Changes to a minibinder against Lipomyces protein yippee-like

The target is protein yippee-like from Lipomyces.

Target sequence: MYQSDIAAYRCRCAQFILAITPPISNLPHRDPSICGVPSIVIPRNDGRCVFIINADRDRKPTNLRRKDGNDERWFMYHCPRCNLAVAYDTADKEAAYTYILESALLRMDVD

Starting binder sequence: QYRFISPSVDLGTLIKLAYIYYETLIQGGTVHPSAKDEPEMKEALKIVEEEMKDRLEEFKKKKQ

Co-folded model of the target and the binder:
């Protein structure tokens, strides 16, 4: 018998954004020596981590500077209600990870 | 490489996620697939699609 451990997260504007197992508190943070923007790492190719994201994904990337001096392309996800940036991919297709902007989401349901 | 430690996700949990997916779609959300090509997730989606068939049919009628 399995217990459900689905966590839900909303934008600051209250729009539902993410449902995921496990909760993002159990997921690794992106290495801060590479990226100064606090990011949670969701592995897309791991059946132990399954999620649904309700957000608008940009078709064109935004260029960002990594701490090592190299540029990185971000395909941003935006809240469908208020357009706040909530997540990003670093590849257009077959991304290994989706990164959550930690400060953009608030836990629903549990507290 | 990121170290990830989590228990396996059972079918019951995947079915709950599939309900959230279809409910969000009915409410007009812009939902992106995640792990939809995984066999267990495909199974969960089929189960929920059948279970919500009447609601999904009504949703399709309203979208016209």
């Amino acid at each position: 018998m399995y217990q459900s451990d689905i966590a839900a997260y909303r934008c600051r504007c209250a729009q539902f954004i993410l449902a995921i197992t496990p909760p993002i508190s159990n997921l690794p943070h992106r290495d801060p020596s590479i990226c100064g923007v606090p990011s949670i790492v969701i592995p897309r190719n791991d059946g132990r981590c399954v999620f649904i994201i309700n957000a608008d994904r940009d078709r064109k990337p935004t260029n960002l500077r990594r701490k090592d001096g190299n540029d990185e392309r971000w395909f941003m996800y935006h809240c469908p209600r208020c357009n706040l940036a909530v997540a990003y991919d670093t590849a257009d297709k077959e991304a290994a990870y989706t990164y959550i902007l930690e400060s953009a989401l608030l836990r629903m349901d549990v507290d | 490489q990121y170290r990830f430690i989590s228990p396996s996700v059972d079918l019951g949990t995947l079915i709950k996620l599939a309900y959230i997916y279809y409910e969000t779609l009915i409410q007009g959300g812009t939902v992106h697939p995640s792990a939809k090509d995984e066999p267990e997730m495909k199974e969960a989606l089929k189960i929920v699609e059948e279970e919500m068939k009447d609601r999904l049919e009504e949703f399709k009628k309203k979208k016209q």

Every structure and binding effect described here is a computational prediction, not a measurement.

Design 1 is Pro33Thr, in the binder's strand, where proline only grazes target Arg44. With this change, the starting binder is predicted to be outperformed. Thr33 hydrogen-bonds to the backbone of target Phe51, while binder Thr13 leaves target Thr21. The gain probably comes from supplying a hydrogen-bond donor, which proline lacks. This design becomes the baseline.

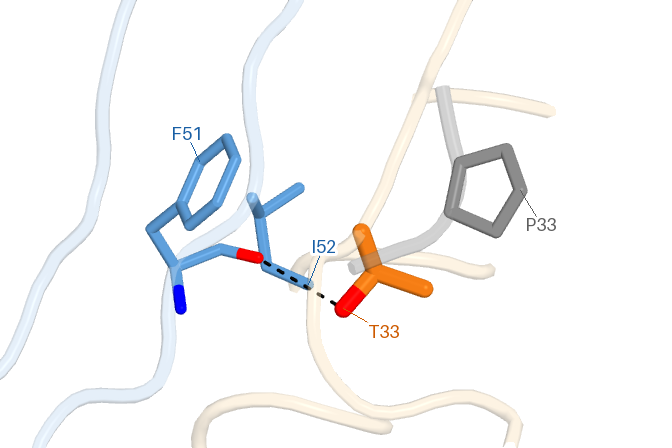
Pro33Thr beside target Phe51 and Ile52, with the old side chain gray, the new one orange and target residues blue. The close-ups each come from a single predicted structure, whose polar contacts are dashed; the text follows the consensus of the predictions, so the two can differ.

Design 2 is Ser6Gly. This loop serine rests on target Pro22 and hydrogen-bonds to the backbone of target Arg48. The predicted grip tightens. Gly6 only brushes Arg48, but binder Val9 gains a backbone hydrogen bond with target Gly47 and contact with target Val50, and binder Glu38 reaches target Asn45. Glycine's flexibility may let the loop settle better. The change joins the baseline.

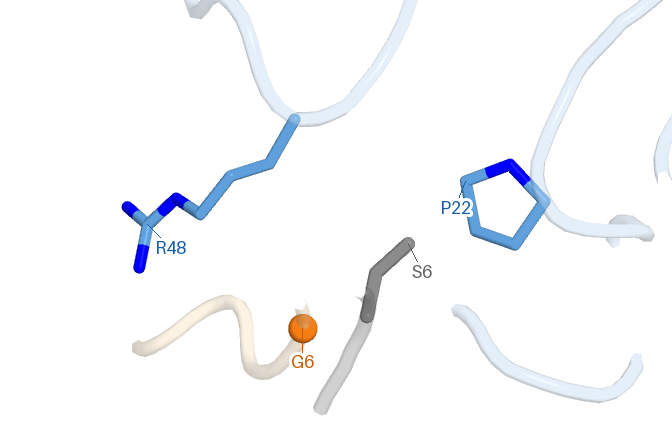
Ser6Gly with target Pro22 and Arg48.

Design 3 is Tyr2Met, at a loop residue lying against target Pro28, Arg30, Val41 and Tyr97. The computed verdict is destabilizing for binding. Met2 finds no lasting contact, and binder Phe4 loses target Pro28, Pro43 and Tyr97. A flexible chain apparently cannot anchor this loop as the ring does. Tyrosine stays.

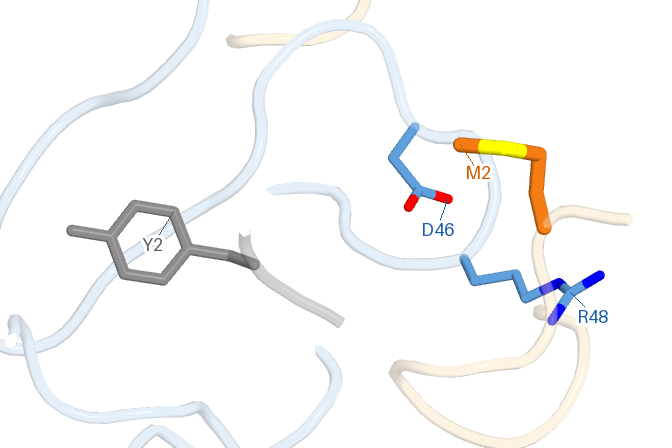
Tyr2Met with target Asp46 and Arg48, the old binder overlaid on the new pose.

Design 4 is Thr24Gly, in the first helix, where threonine touches target Phe16 and Asn54. The binder is now expected to bind less readily. Gly24 holds neither contact, and binder Phe4 shifts from target Pro28, Pro43 and Tyr97 to Pro22 and Arg48. Lost packing and glycine's low helix propensity could both contribute. The baseline stands.

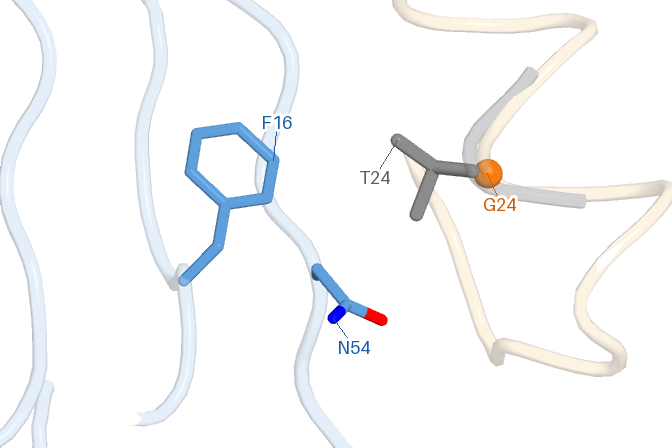
Thr24Gly with target Phe16 and Asn54.

Design 5 is Val9Ile. The loop valine touches target Thr21, Arg48 and Val50 and shares a backbone hydrogen bond with target Gly47. With isoleucine, the baseline is roughly matched in predicted binding. Ile9 adds target Cys49 but loses the Gly47 bond. Binder Tyr2 gains hydrogen bonds to target Asp31 and Tyr97, while binder Phe4 gives up part of its hold. Gains and losses seem to cancel, and valine stays.

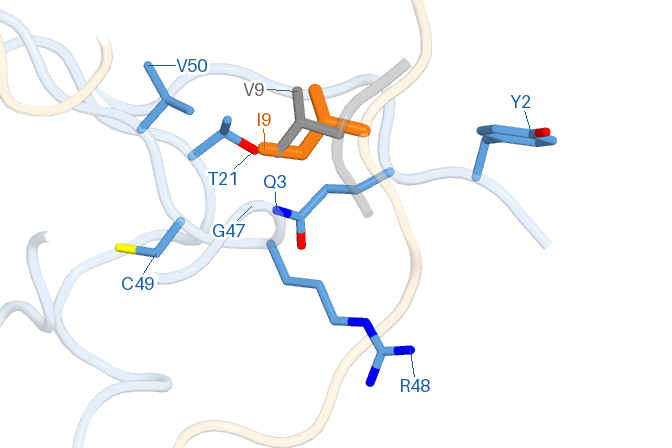
Val9Ile among target residues including Thr21, Gly47, Arg48, Cys49 and Val50.

Design 6 is Thr30Lys, in the strand. Threonine hydrogen-bonds to target Asp56, touches target Ala55, and bonds through its backbone to target Asn54 and Ala55. The modelled grip neither tightens nor loosens appreciably. Lys30 keeps only the backbone bonds, which suggests that these matter more here than the side chain. The change is not kept.

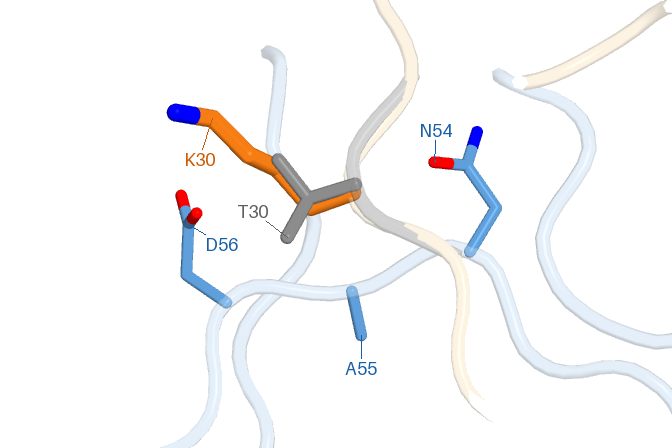
Thr30Lys with target Asn54, Ala55 and Asp56.

Design 7 is Leu17Val, where the first helix meets target Ile6, Ala19, Val50 and Ile52. The change is predicted to destabilize binding. Val17 no longer reaches Ala19, and binder Ala35 and Glu38 lose target Val50 and Asn45, respectively. Shorter and less suited to a helix, valine probably fills this hydrophobic patch less well. Leucine stays.

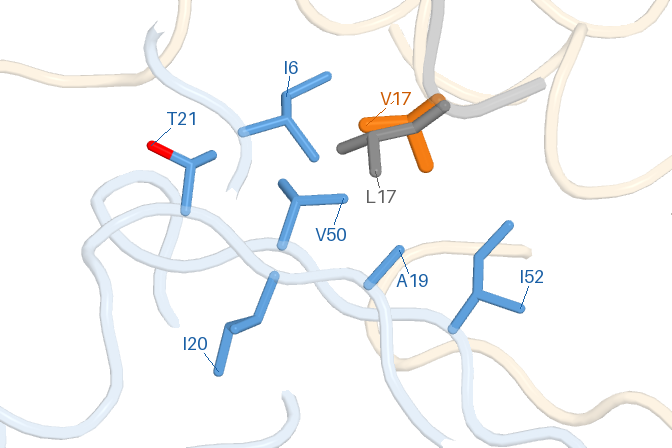
Leu17Val among target residues including Ile6, Ala19, Val50 and Ile52.

Design 8 is Lys36Pro, in the loop after the strand, where lysine has no persistent target contact. The binder is now predicted to bind far more readily. Pro36 merely skims target Arg44 and Asn45, but the backbones of binder Thr33 and Ser34 gain hydrogen bonds to those residues, respectively. Binder Phe4 adds target Val41, while binder Val9 loses target Val50 and binder Thr24 loses target Phe16. Proline likely stiffens the loop in a shape that helps its neighbors bind. The change joins the baseline.

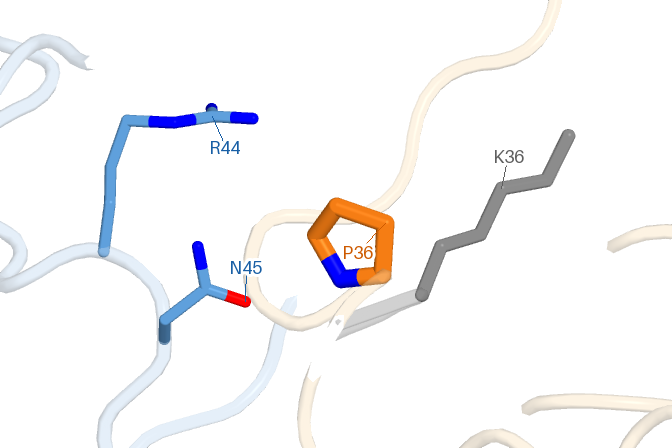
Lys36Pro with target Arg44 and Asn45.

Design 9 is Asp10Val, just before the first helix, where aspartate lightly touches target Ser4. Against this variant, the baseline is predicted to be much the better binder. Val10 leans on target Tyr2, but binder Phe4, Ser34 and Ala35 lose their links to target Val41, Asn45 and Val50, respectively. Aspartate often caps the start of a helix, so a lost cap is one possible cause. Aspartate stays.

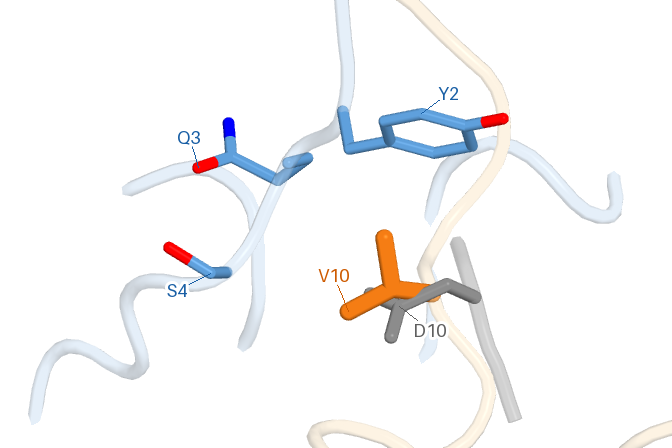
Asp10Val with target Tyr2, Gln3 and Ser4.

Design 10 is Pro7Ala, at a loop proline in faint contact with target Tyr2 and Arg48. The predicted grip loosens sharply. Ala7 sits against target Tyr2 and bonds through its backbone to target Gln3, while binder Phe4 trades target Val41 and Tyr97 for Pro22 and Arg48. Proline's rigidity may help keep that ring in place. The baseline stands.

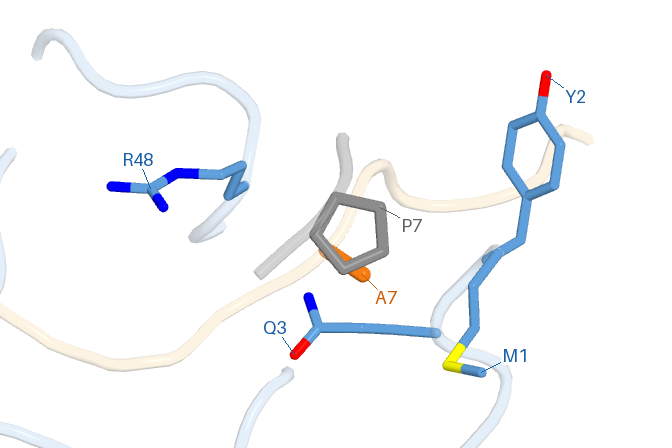
Pro7Ala with target Met1, Tyr2, Gln3 and Arg48.

Design 11 is Tyr21Glu, in the first helix, where the ring lies on target Ile52. The computed verdict is strongly destabilizing for binding. Glu21 still touches Ile52, and new contacts form with target Gln3, but binder Val9 and Ser34 lose their backbone bonds with target Gly47 and Asn45. A charged side chain is probably a poor cover for isoleucine. Tyrosine stays.

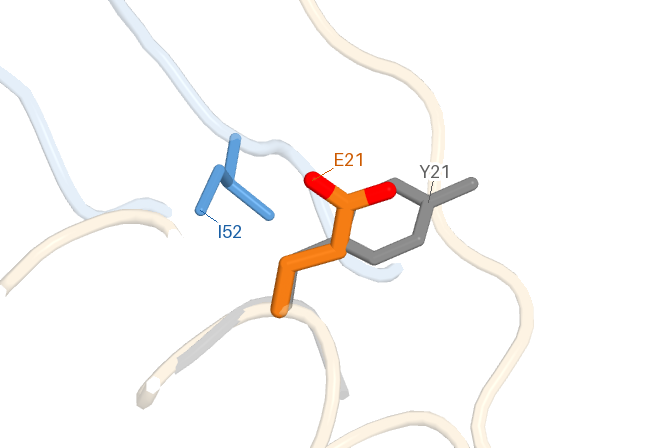
Tyr21Glu with target Ile52.

Design 12 is Ser34Pro. This loop serine shares backbone hydrogen bonds with target Asn45 and Phe51, rests on Phe51, and bonds its hydroxyl to that residue's backbone. The variant is expected to bind far less readily. Pro34 touches target Arg44 and Phe51 but makes none of those bonds, and binder Thr33 and Asp37 also lose backbone bonds to the target. Proline's lack of both an amide hydrogen and a hydroxyl likely explains this. The change is dropped.

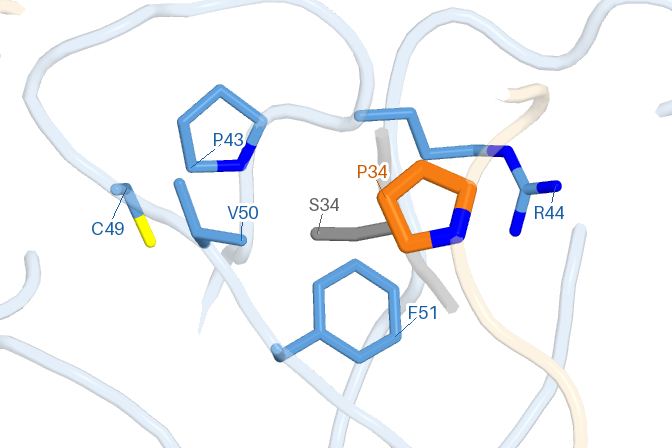
Ser34Pro with target Pro43, Arg44, Cys49, Val50 and Phe51.

Design 13 is Thr24Asp, at the helix threonine that now touches target Asn54. With aspartate here, the baseline is by far the better predicted binder. The variant has no reliably modelled pose, so contacts cannot explain the result. Taken with the glycine result, it suggests a need for an uncharged side chain that can pack. Threonine stays.

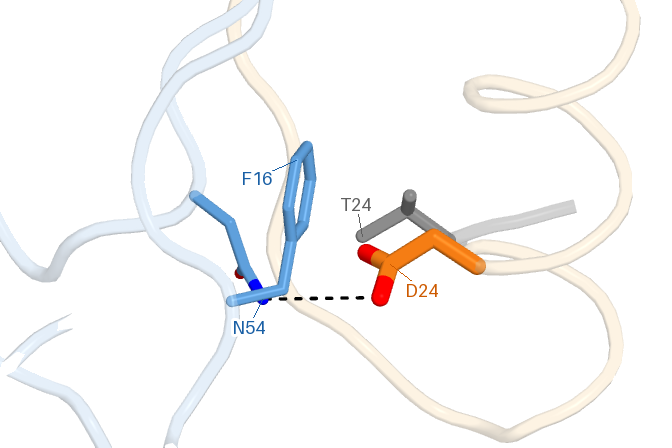
Thr24Asp with target Phe16 and Asn54.

Design 14 is Ser34Ala, at the loop serine bonded to target Asn45 and Phe51. The modelled grip loosens greatly. Ala34 keeps the packing and backbone pairing with Phe51, but the hydroxyl's bond and the Asn45 bond are gone, as are the bonds from binder Asp37 to Asn45. Since alanine retains the amide hydrogen, the hydroxyl itself appears to organize this network. Serine stays.

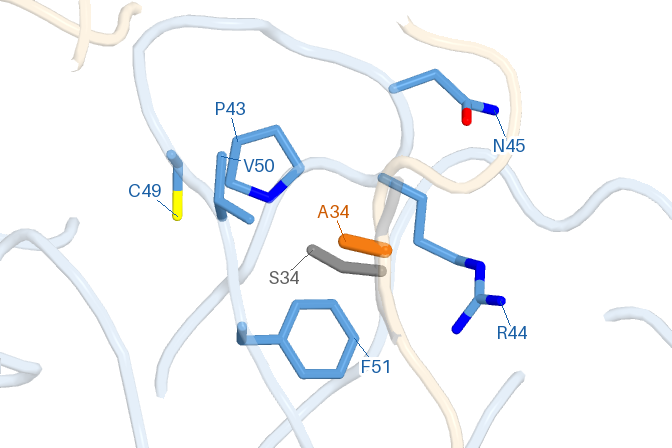
Ser34Ala among target residues including Arg44, Asn45, Val50 and Phe51.

Design 15 is Val31Glu, at a strand valine that only brushes target Ile52 and Ile53. The change is computed to be strongly destabilizing for binding. No trustworthy pose emerges, leaving the cause uncertain. A charge may be unwelcome beside these hydrophobic residues, or it may disturb the binder's own fold. Valine stays.

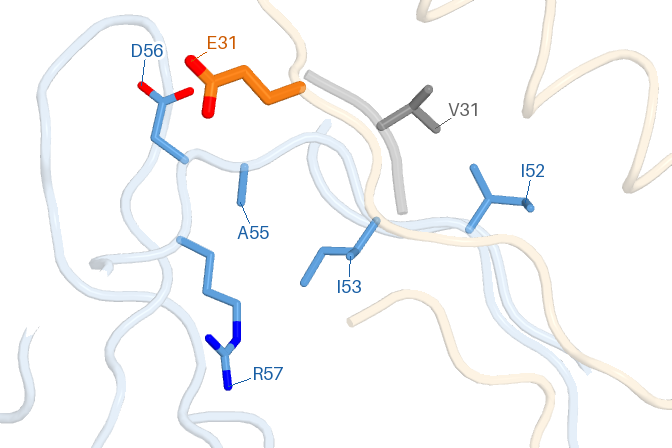
Val31Glu overlaid on the earlier design's pose, with target Ile52, Ile53, Ala55, Asp56 and Arg57.

Design 16 is Asp10Tyr, at the loop aspartate that grazes target Ser4. The binder is now predicted to bind much less readily. Tyr10 lies against target Tyr2, Gln3 and Ser4 and pairs with the Gln3 backbone, but binder Phe4 loses target Pro28, Val41 and Tyr97. As with valine, contact with the target's N-terminus seems not to repay losses elsewhere, perhaps including a helix cap. The baseline stands.

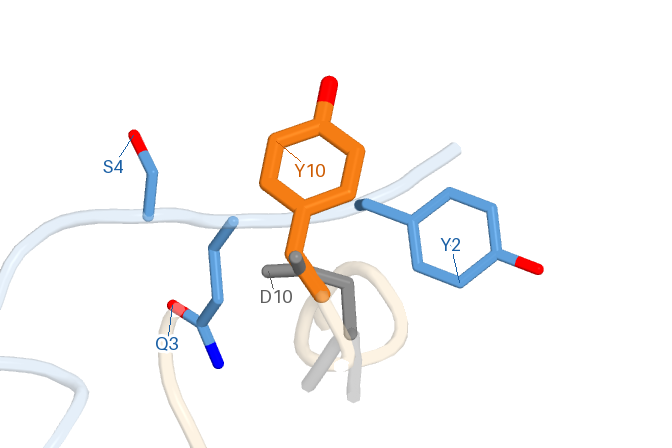
Asp10Tyr with target Tyr2, Gln3 and Ser4.

Design 17 is Arg3Ile, at a loop arginine in slight contact with target Pro28. Compared with this variant, the baseline is predicted to bind better. Ile3 has no stable target contact, and the rest of the interface is unchanged, so the contacts offer little explanation. Arginine stays.

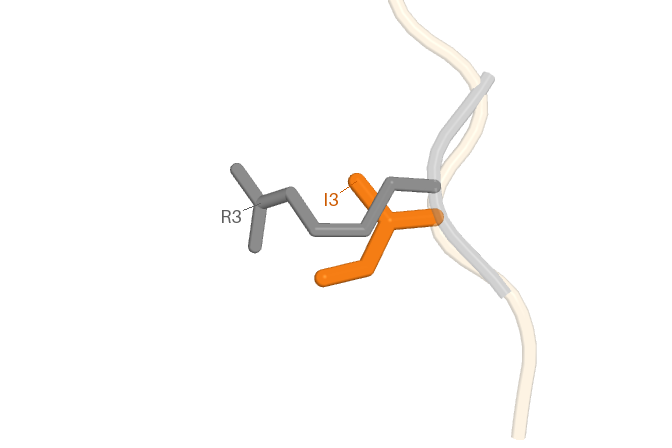
Arg3Ile, with no target residue near enough to draw.

Design 18 is Pro36Val, at the loop proline skimming target Arg44 and Asn45. The predicted grip loosens markedly. Val36 keeps no contact with the target, and binder Ser34 and Asp37 lose their hydrogen bonds to Asn45. Both lysine and valine fall well short of proline, which supports a role for its backbone constraint. Proline stays.

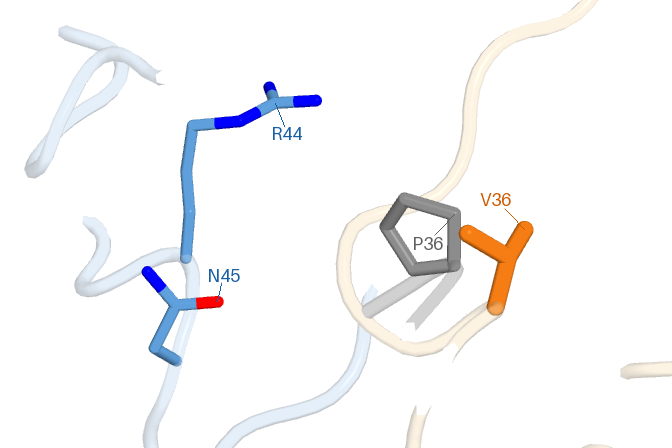
Pro36Val with target Arg44 and Asn45.

Design 19 is Phe4Ala. This loop phenylalanine nestles among target Leu27, Pro28, Val41, Pro43 and Tyr97, with its backbone bonded to target Arg48. The computed verdict is strongly destabilizing for binding. Ala4 leaves that patch, touching Arg48 and bonding through its backbone to target Asp46. New hydrogen bonds from binder Tyr2 and Gly6 apparently cannot replace the ring's hydrophobic packing. Phenylalanine stays.

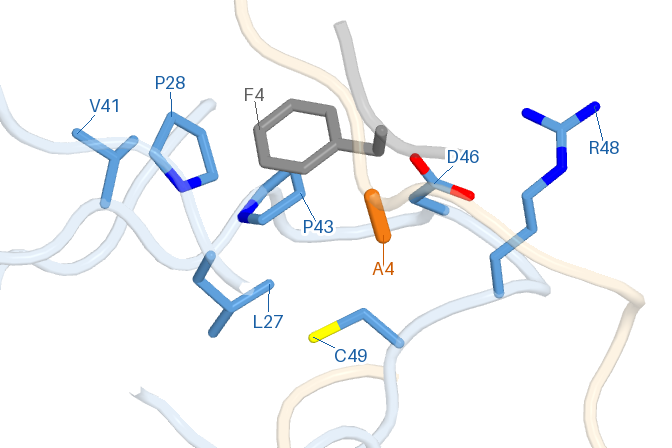
Phe4Ala with target Leu27, Pro28, Val41, Pro43, Asp46, Arg48 and Cys49.

The best overall is design 8, carrying Pro33Thr + Ser6Gly + Lys36Pro. It is predicted to bind far better than the starting binder, and its interface is modelled with confidence.

Final binder sequence: QYRFIGPSVDLGTLIKLAYIYYETLIQGGTVHTSAPDEPEMKEALKIVEEEMKDRLEEFKKKKQ

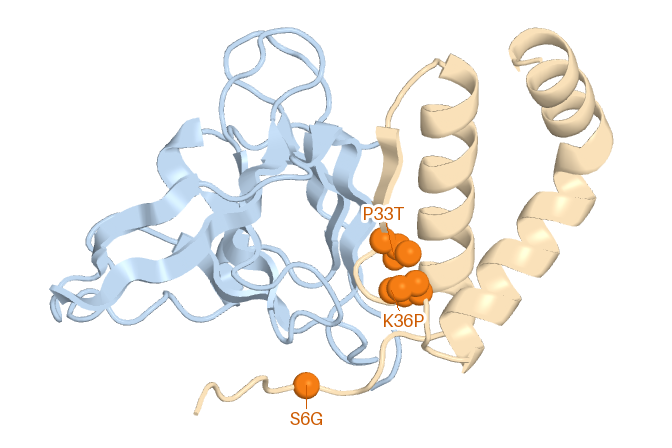
The whole final complex, with the target pale blue, the binder pale orange and side chains that differ from the start as orange spheres.

The predictions favor aromatic side chains at binder positions 2 and 4, set against the target patch around Pro28, Val41 and Tyr97, in a loop that also has Arg3, Gly6, Pro7 and Asp10. On the first helix, they favor a long hydrophobic side chain such as Leu17 over target Ile6, Ala19, Val50 and Ile52, with binder Tyr21 on target Ile52 and binder Thr24 beside target Asn54.

Along the strand and following loop, they favor hydrogen bonding to target Phe51, Ile53, Ala55, Arg44 and Asn45, supported by hydroxyls at binder positions 33 and 34 and proline at 36. Isoleucine at binder position 9 and lysine at 30 are tolerated without predicted gain.

The predictions disfavor shrinking binder residues 4, 17 or 24, putting acidic side chains at 21, 24 or 31, and removing the Ser34 hydroxyl or either of the prolines at 7 and 36. They also disfavor gaining contact with the target's N-terminus at the expense of binder Phe4's packing and the hydrogen bonds to target Asn45.